The target is a TusE/DsrC/DsvC family sulfur relay protein from Desulfococcus: MATIEFKGKEFDVDEDGFITDYKQWNQEWVEYVKEQEGIDELTDEHHLVVKVLQEYYEKNGIAPMVRVLSKLTKMKLKHIYELFPSGPGKGACKMAGLPKPTGCV

The starting antibody Fv, numbered sequentially along each chain: VH: QVQLQESGPGLVKPSQTLSLSCTVSGGSINSALLVWSWIRQYPGKGLEWIGYINYNLETKYNPSLKSRITISQHTSENQFSLKLNSVTVADTAVYYCARQEYTEELGDVIDIWGQGTMVTVSS VL: QSVLTQPPSASGSPGQSVTISCTGTSSNIGEDGYVSWYQHHPGKAPKLIISENTKRPSGVPDRFSGSKSGNTASLTVSGLQAEDEAEYYCSSVDDDFETVFGGGTKLTVL

All structures and outcomes here are predictions from a structural model and have not been measured.

## Design 1

Is heavy Y55F predicted to reduce binding to the target?

No, predicted binding holds about level. In CDR-H2, the tyrosine rests against target K51. Phenylalanine keeps that contact and reaches target L48, while heavy A32 gains contact with target E55. The tyrosine hydroxyl appears dispensable, but the starting antibody remains the best design so far.

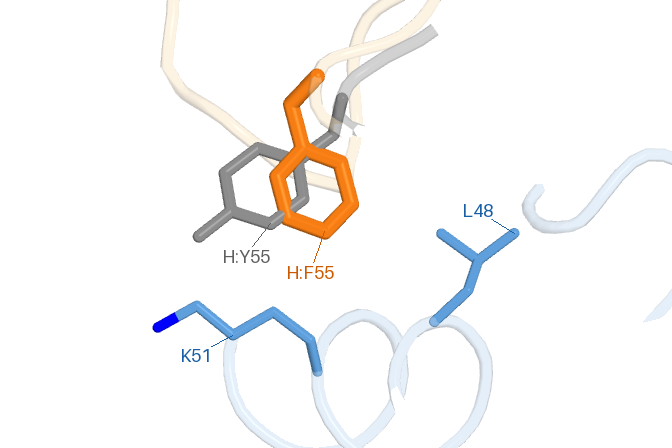
Heavy Y55F beside target L48 and K51, with the old side chain in gray, the new one in orange and target residues in blue. These views use one predicted model apiece and draw its polar contacts as dashes; the discussion ignores those that don't recur across predictions.

## Design 2

Does predicted binding rise after heavy Y52E, heavy N56W and light F97D?

No, it falls sharply, and the model cannot place the antibody reliably. Originally, heavy Y52 in CDR-H2 lies against target K74, and heavy N56 touches target L48 and hydrogen-bonds to the backbone of target D44. Light F97 in CDR-L3 covers the target's K74, M75 and K76 loop. Two aromatic rings become acids and a small amide becomes bulky, so no single cause can be assigned.

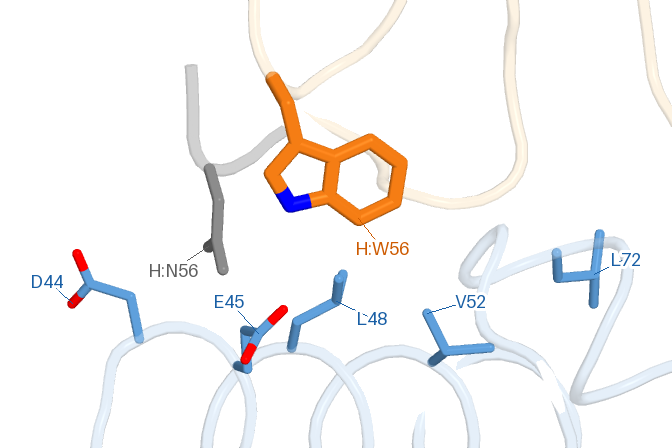
Heavy N56W with target D44, E45, L48, V52 and L72.

## Design 3

How should heavy Y55K rank against the best design so far in predicted binding?

Far below it. The tyrosine's contact with target K51 gives way to an uncertain binding arrangement. A lysine here would bring one positive charge close to another, so repulsion is a plausible cause.

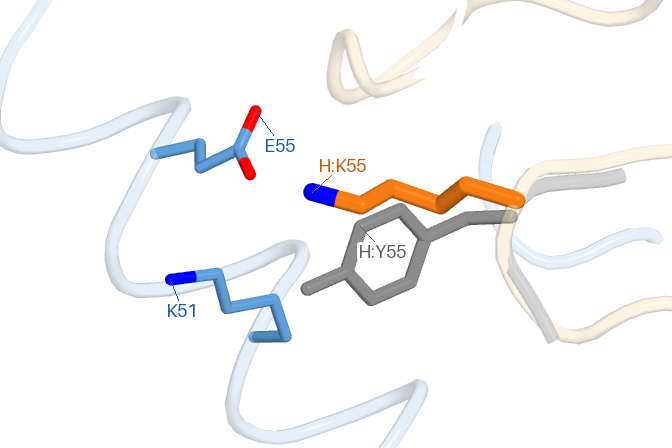
Heavy Y55K laid onto the earlier pose, near target K51 and E55.

## Design 4

What is the predicted verdict on heavy S31N, Y55F and E101I together?

Strongly detrimental, and the antibody docks differently. Heavy S31 in CDR-H1 originally hydrogen-bonds to target E55, and heavy E101 in CDR-H3 forms a salt bridge with target K59. Neither replacement keeps a consistent contact, and heavy F55 moves from target K51 to M65, T102 and G103. Since Y55F is tolerated alone, suspicion falls on the other substitutions or on the combination.

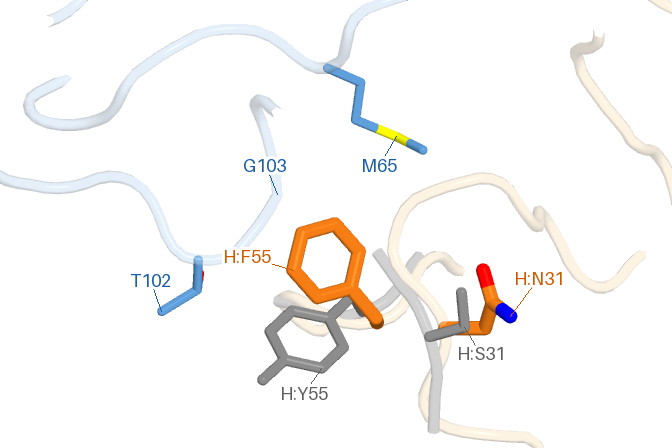
Heavy Y55F and S31N with target M65, T102 and G103, the old binder laid onto the new pose.

## Design 5

Can you tell whether heavy V35E damages the modelled interface?

Yes, predicted binding suffers badly. This CDR-H1 valine only grazes target K74, whereas glutamate forms a salt bridge with it, so the contacts do not explain the loss. Possibly, moving a charge out of water into a site suited to valine costs more than the bridge returns.

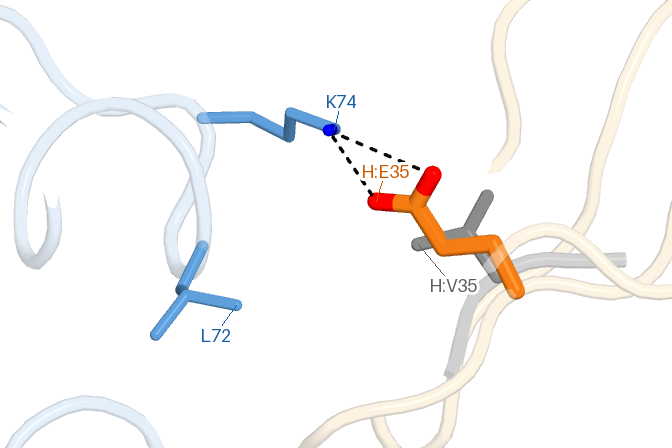
Heavy V35E beside target L72 and K74.

## Design 6

Does heavy Y55Q improve predicted affinity for the target?

No, predicted affinity drops steeply. Glutamine replaces the ring that lies along target K51, and no dependable pose emerges. Because glutamine is neutral, the charge repulsion proposed for lysine cannot apply, and the cause remains unclear.

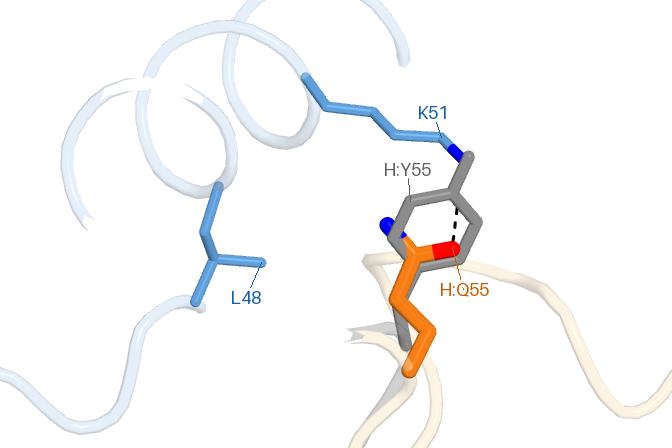
Heavy Y55Q near target L48 and K51.

## Design 7

Is heavy S31T expected to reduce binding?

Yes, expected binding is greatly reduced. Serine hydrogen-bonds to E55 on a target helix. Threonine also carries a hydroxyl, yet the model no longer settles on a complex. Its extra methyl group may crowd the site or turn the hydroxyl away from its partner.

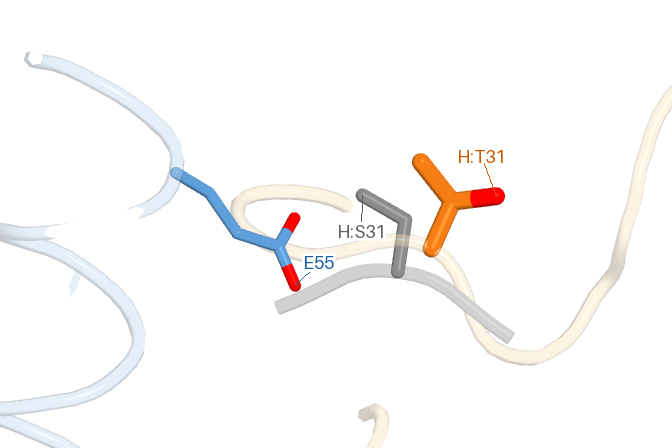
Heavy S31T laid onto the earlier pose, next to target E55.

## Design 8

Does modelled binding rise after heavy Y55S?

No, it stays roughly flat, and the starting antibody is still the best design so far. Serine trades the ring's contact with target K51 for a hydrogen bond to the same lysine, which may compensate. An aromatic ring is therefore not essential, although the contacts do not reveal why serine is tolerated and glutamine is not.

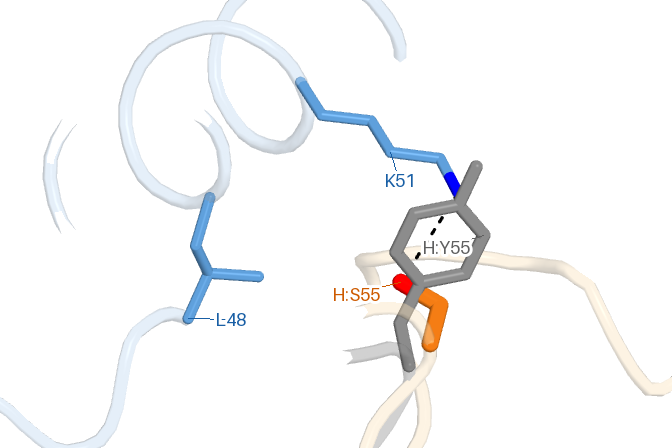
Heavy Y55S near target L48 and K51.

## Design 9

Where does a design with heavy Y55F, heavy N56D and light F97H rank in predicted binding?

Far below the best design so far, with its placement unresolved. Heavy Y55F is neutral alone. Heavy N56D puts an acid where an amide bonds to the backbone of target D44, and light F97H sets a smaller, more polar ring against target K74, M75 and K76. Either could be costly, but this design cannot separate them.

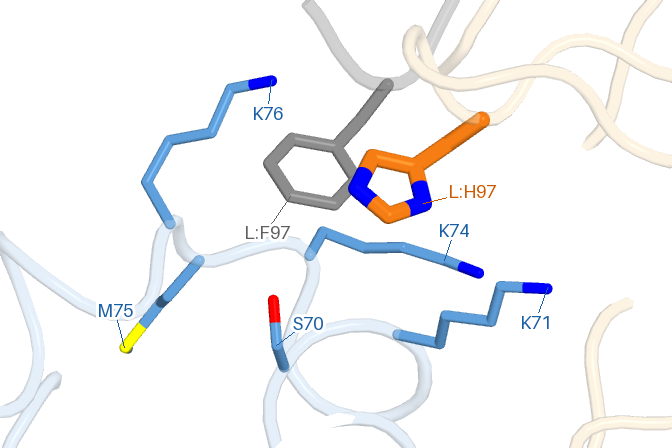
Light F97H with target S70, K71, K74, M75 and K76.

## Design 10

What verdict does the model give on heavy S31F?

It predicts a severe loss and finds no convincing pose. Phenylalanine cannot reproduce serine's hydrogen bond to target E55 and needs much more room. Together with the threonine result, this suggests that the position calls for both a hydroxyl and a small size.

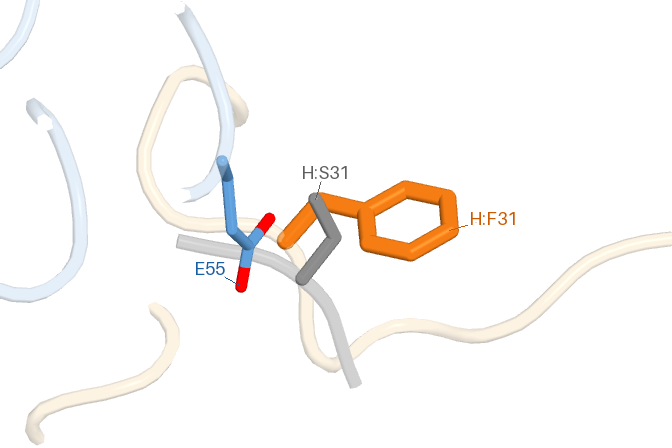
Heavy S31F laid onto the earlier pose, next to target E55.

## Design 11

Would heavy A32P be expected to damage the interface?

Yes, predicted binding suffers greatly, and the docking becomes uncertain. This CDR-H1 alanine nestles against target K51 and V52 while its backbone hydrogen-bonds to target E55. Proline has no backbone NH to donate and restricts the loop's shape, so it probably disrupts both the bond and the fit.

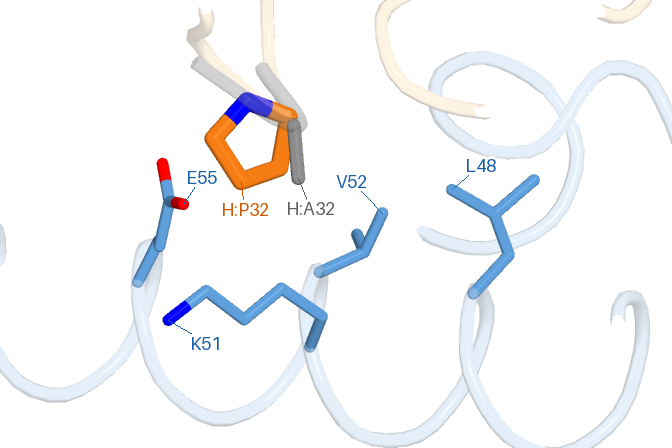
Heavy A32P laid onto the earlier pose, with target L48, K51, V52 and E55.

## Design 12

Do heavy N56D, heavy D108E and light F97H improve computed affinity?

No, computed affinity drops a long way, with no trustworthy pose. Heavy D108 in CDR-H3 forms a salt bridge with target K74, and glutamate keeps the charge but lengthens the reach. The other two substitutions, which face target D44 and the K74 loop, also appear in design 9, so the loss says little about D108E itself.

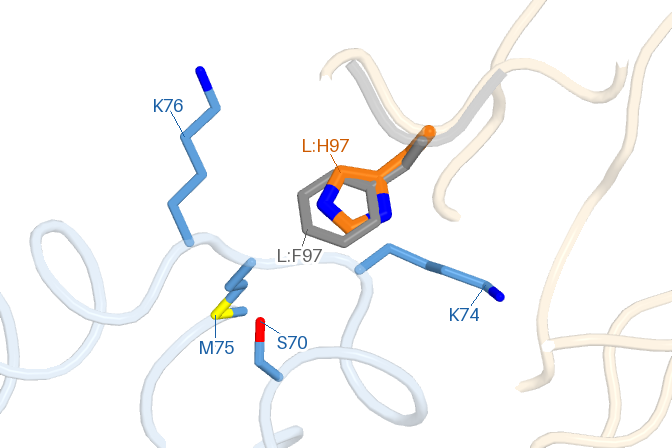
Light F97H laid onto the earlier pose, with target S70, K74, M75 and K76.

## Design 13

Are heavy S31E, A32I and D108N predicted to reduce binding?

Yes, by a wide margin, and the model cannot fix the antibody's position. Heavy E31 would face the like charge of target E55, and heavy I32 adds bulk where alanine meets target K51 and V52. Heavy N108 lacks the charge that pairs with target K74. Each is a plausible liability, but their shares are unknown.

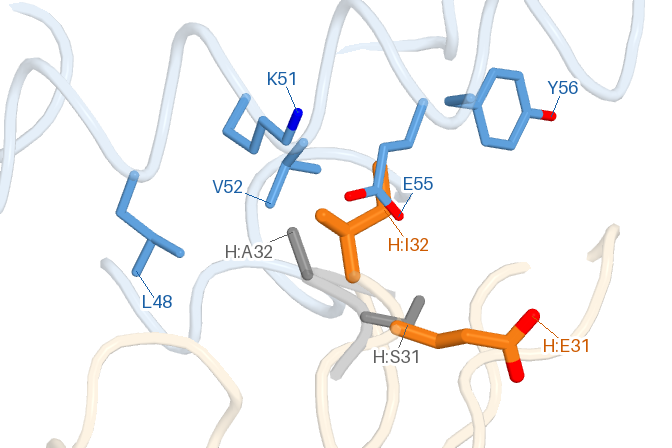
Heavy A32I and S31E laid onto the earlier pose, with target L48, K51, V52, E55 and Y56.

## Design 14

Does predicted binding rise after heavy N56D alone?

No, it falls steeply, leaving the pose in doubt. Asparagine touches target L48 and bonds to the backbone of target D44. Aspartate is similar in shape, but loses the amide donor and brings a negative charge toward target D44 and E45, which probably repel it. This substitution could by itself account for the losses in designs 9 and 12.

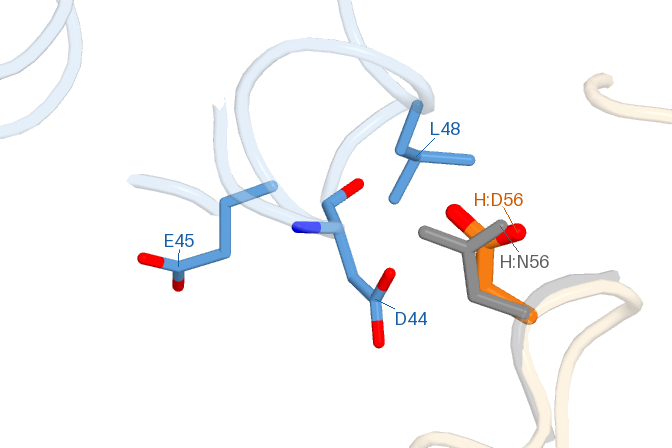
Heavy N56D laid onto the earlier pose, with target D44, E45 and L48.

## Design 15

How does light F97D compare with the best design so far in predicted binding?

It ranks far below, without a settled pose. An acid might seem suited to target K74 and K76, but lysines also have long hydrocarbon stems. Phenylalanine likely uses these and target M75 as a nonpolar surface that aspartate cannot cover. This loss is enough to explain design 2, leaving the effects of its other substitutions unknown.

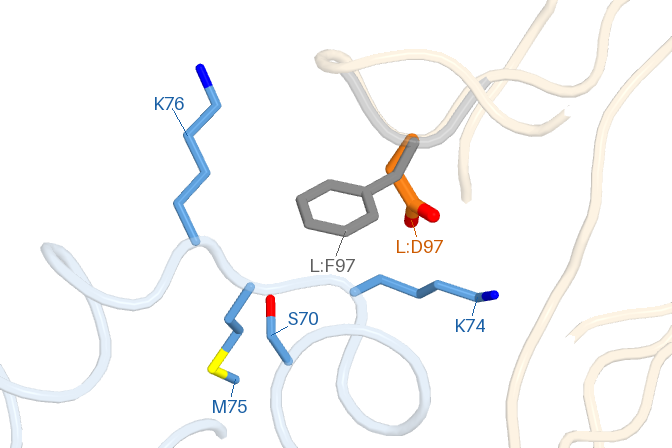
Light F97D laid onto the earlier pose, with target S70, K74, M75 and K76.

## Design 16

What is the predicted verdict on heavy N56M?

Beneficial, and it is carried forward as the best design so far. Methionine gives up the hydrogen bond to the backbone of target D44 and instead lies across target D44, H47 and L48. Heavy V35 also draws closer to target K74. A flexible, uncharged side chain seems to gain more from covering this helix than asparagine gains from its bond.

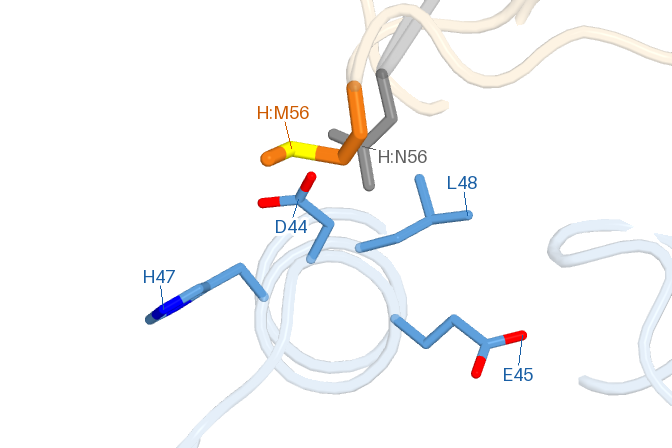
Heavy N56M with target D44, E45, H47 and L48.

## Design 17

Can you tell whether heavy N54I, Y55F and M56D damage the modelled interface?

Yes, predicted binding falls far below that of the N56M design, and no reliable complex forms. In CDR-H2, heavy N54 only brushes target L48, and Y55F beside target K51 is tolerated in the starting antibody. M56D is the likeliest cause, since it removes methionine's contacts and reintroduces the acid of design 14 near target D44. The isoleucine's own effect is unknown.

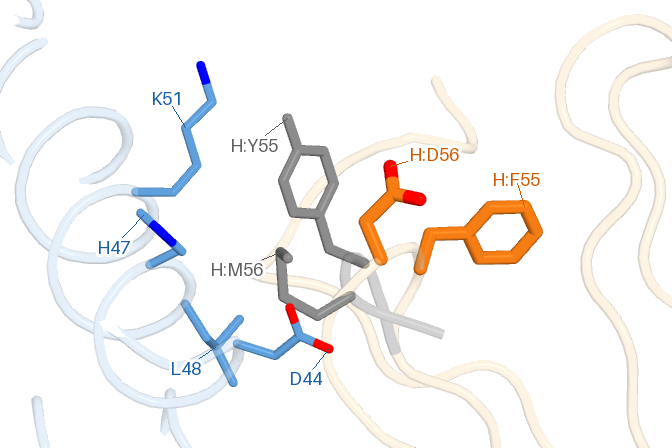
Heavy M56D and Y55F laid onto the earlier pose, with target D44, H47, L48 and K51.

## Design 18

Do heavy N54R, E58L and E101I improve predicted affinity?

Yes, predicted affinity improves over the N56M design, and all three are kept. Where asparagine only skims target L48, heavy R54 lies against target L48 and T73 and hydrogen-bonds to the backbone of target L72 and T73. Heavy E58, also in CDR-H2, sits near the like charge of target E45. Leucine removes that pairing and contacts target D44, E45 and L48. Heavy I101 loses the salt bridge to target K59 and finds no lasting partner.

Nearby, heavy Y55 gains contact with target L48 as heavy M56 loses it, heavy L33 leaves target L72, and heavy V35 leaves target K74. The new bonds and relieved repulsion plausibly outweigh these losses, but none of the three substitutions is tested alone.

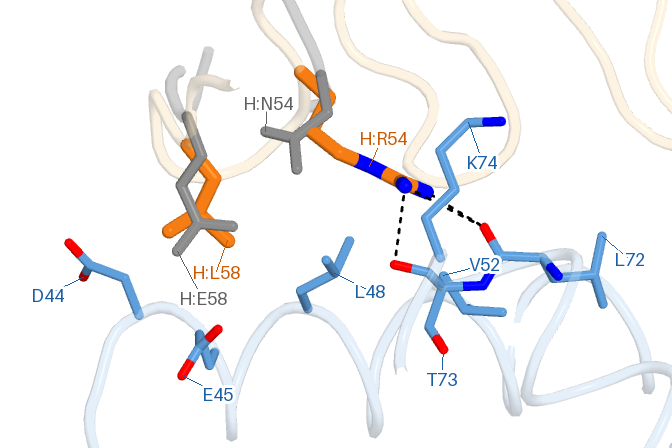
Heavy E58L and N54R with target D44, E45, L48, V52, L72, T73 and K74.

## What the predictions favor

Design 18 is the best overall, carrying heavy N54R, N56M, E58L and E101I. Its predicted binding is far better than the starting antibody's, and its interface is modelled with confidence.

Its sequence is: VH: QVQLQESGPGLVKPSQTLSLSCTVSGGSINSALLVWSWIRQYPGKGLEWIGYIRYMLLTKYNPSLKSRITISQHTSENQFSLKLNSVTVADTAVYYCARQIYTEELGDVIDIWGQGTMVTVSS VL: QSVLTQPPSASGSPGQSVTISCTGTSSNIGEDGYVSWYQHHPGKAPKLIISENTKRPSGVPDRFSGSKSGNTASLTVSGLQAEDEAEYYCSSVDDDFETVFGGGTKLTVL

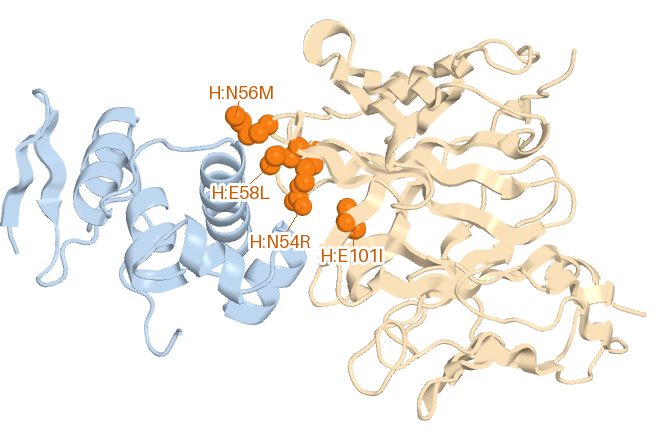
The final complex, with the target in pale blue, the binder in pale orange and the substituted side chains as orange spheres.

Along target K51, V52 and E55, the predictions favor small residues: serine at heavy 31 and alanine, with its backbone free to bond, at heavy 32. Heavy 55 accepts tyrosine, phenylalanine or serine. Around target D44, E45, H47 and L48, they favor uncharged, nonpolar side chains, with methionine at heavy 56 and, as part of a combination, leucine at heavy 58. In that same combination, arginine at heavy 54 reaches the backbone of target L72 and T73, and the salt bridge to target K59 proves dispensable.

At the target's K74 loop, the favored arrangement keeps the rings of light F97 and heavy Y52 and the salt bridge from heavy D108. Heavy L33, Y102 and E104 complete the interface around target V52, Y56, V68 and L72, though their preferences are untested.

The predictions argue against threonine or phenylalanine at heavy 31, proline at heavy 32, lysine or glutamine at heavy 55, and aspartate at heavy 56. They also disfavor glutamate at heavy 35 and aspartate at light 97, where a nearby target lysine does not make an acid a good substitute for a nonpolar side chain.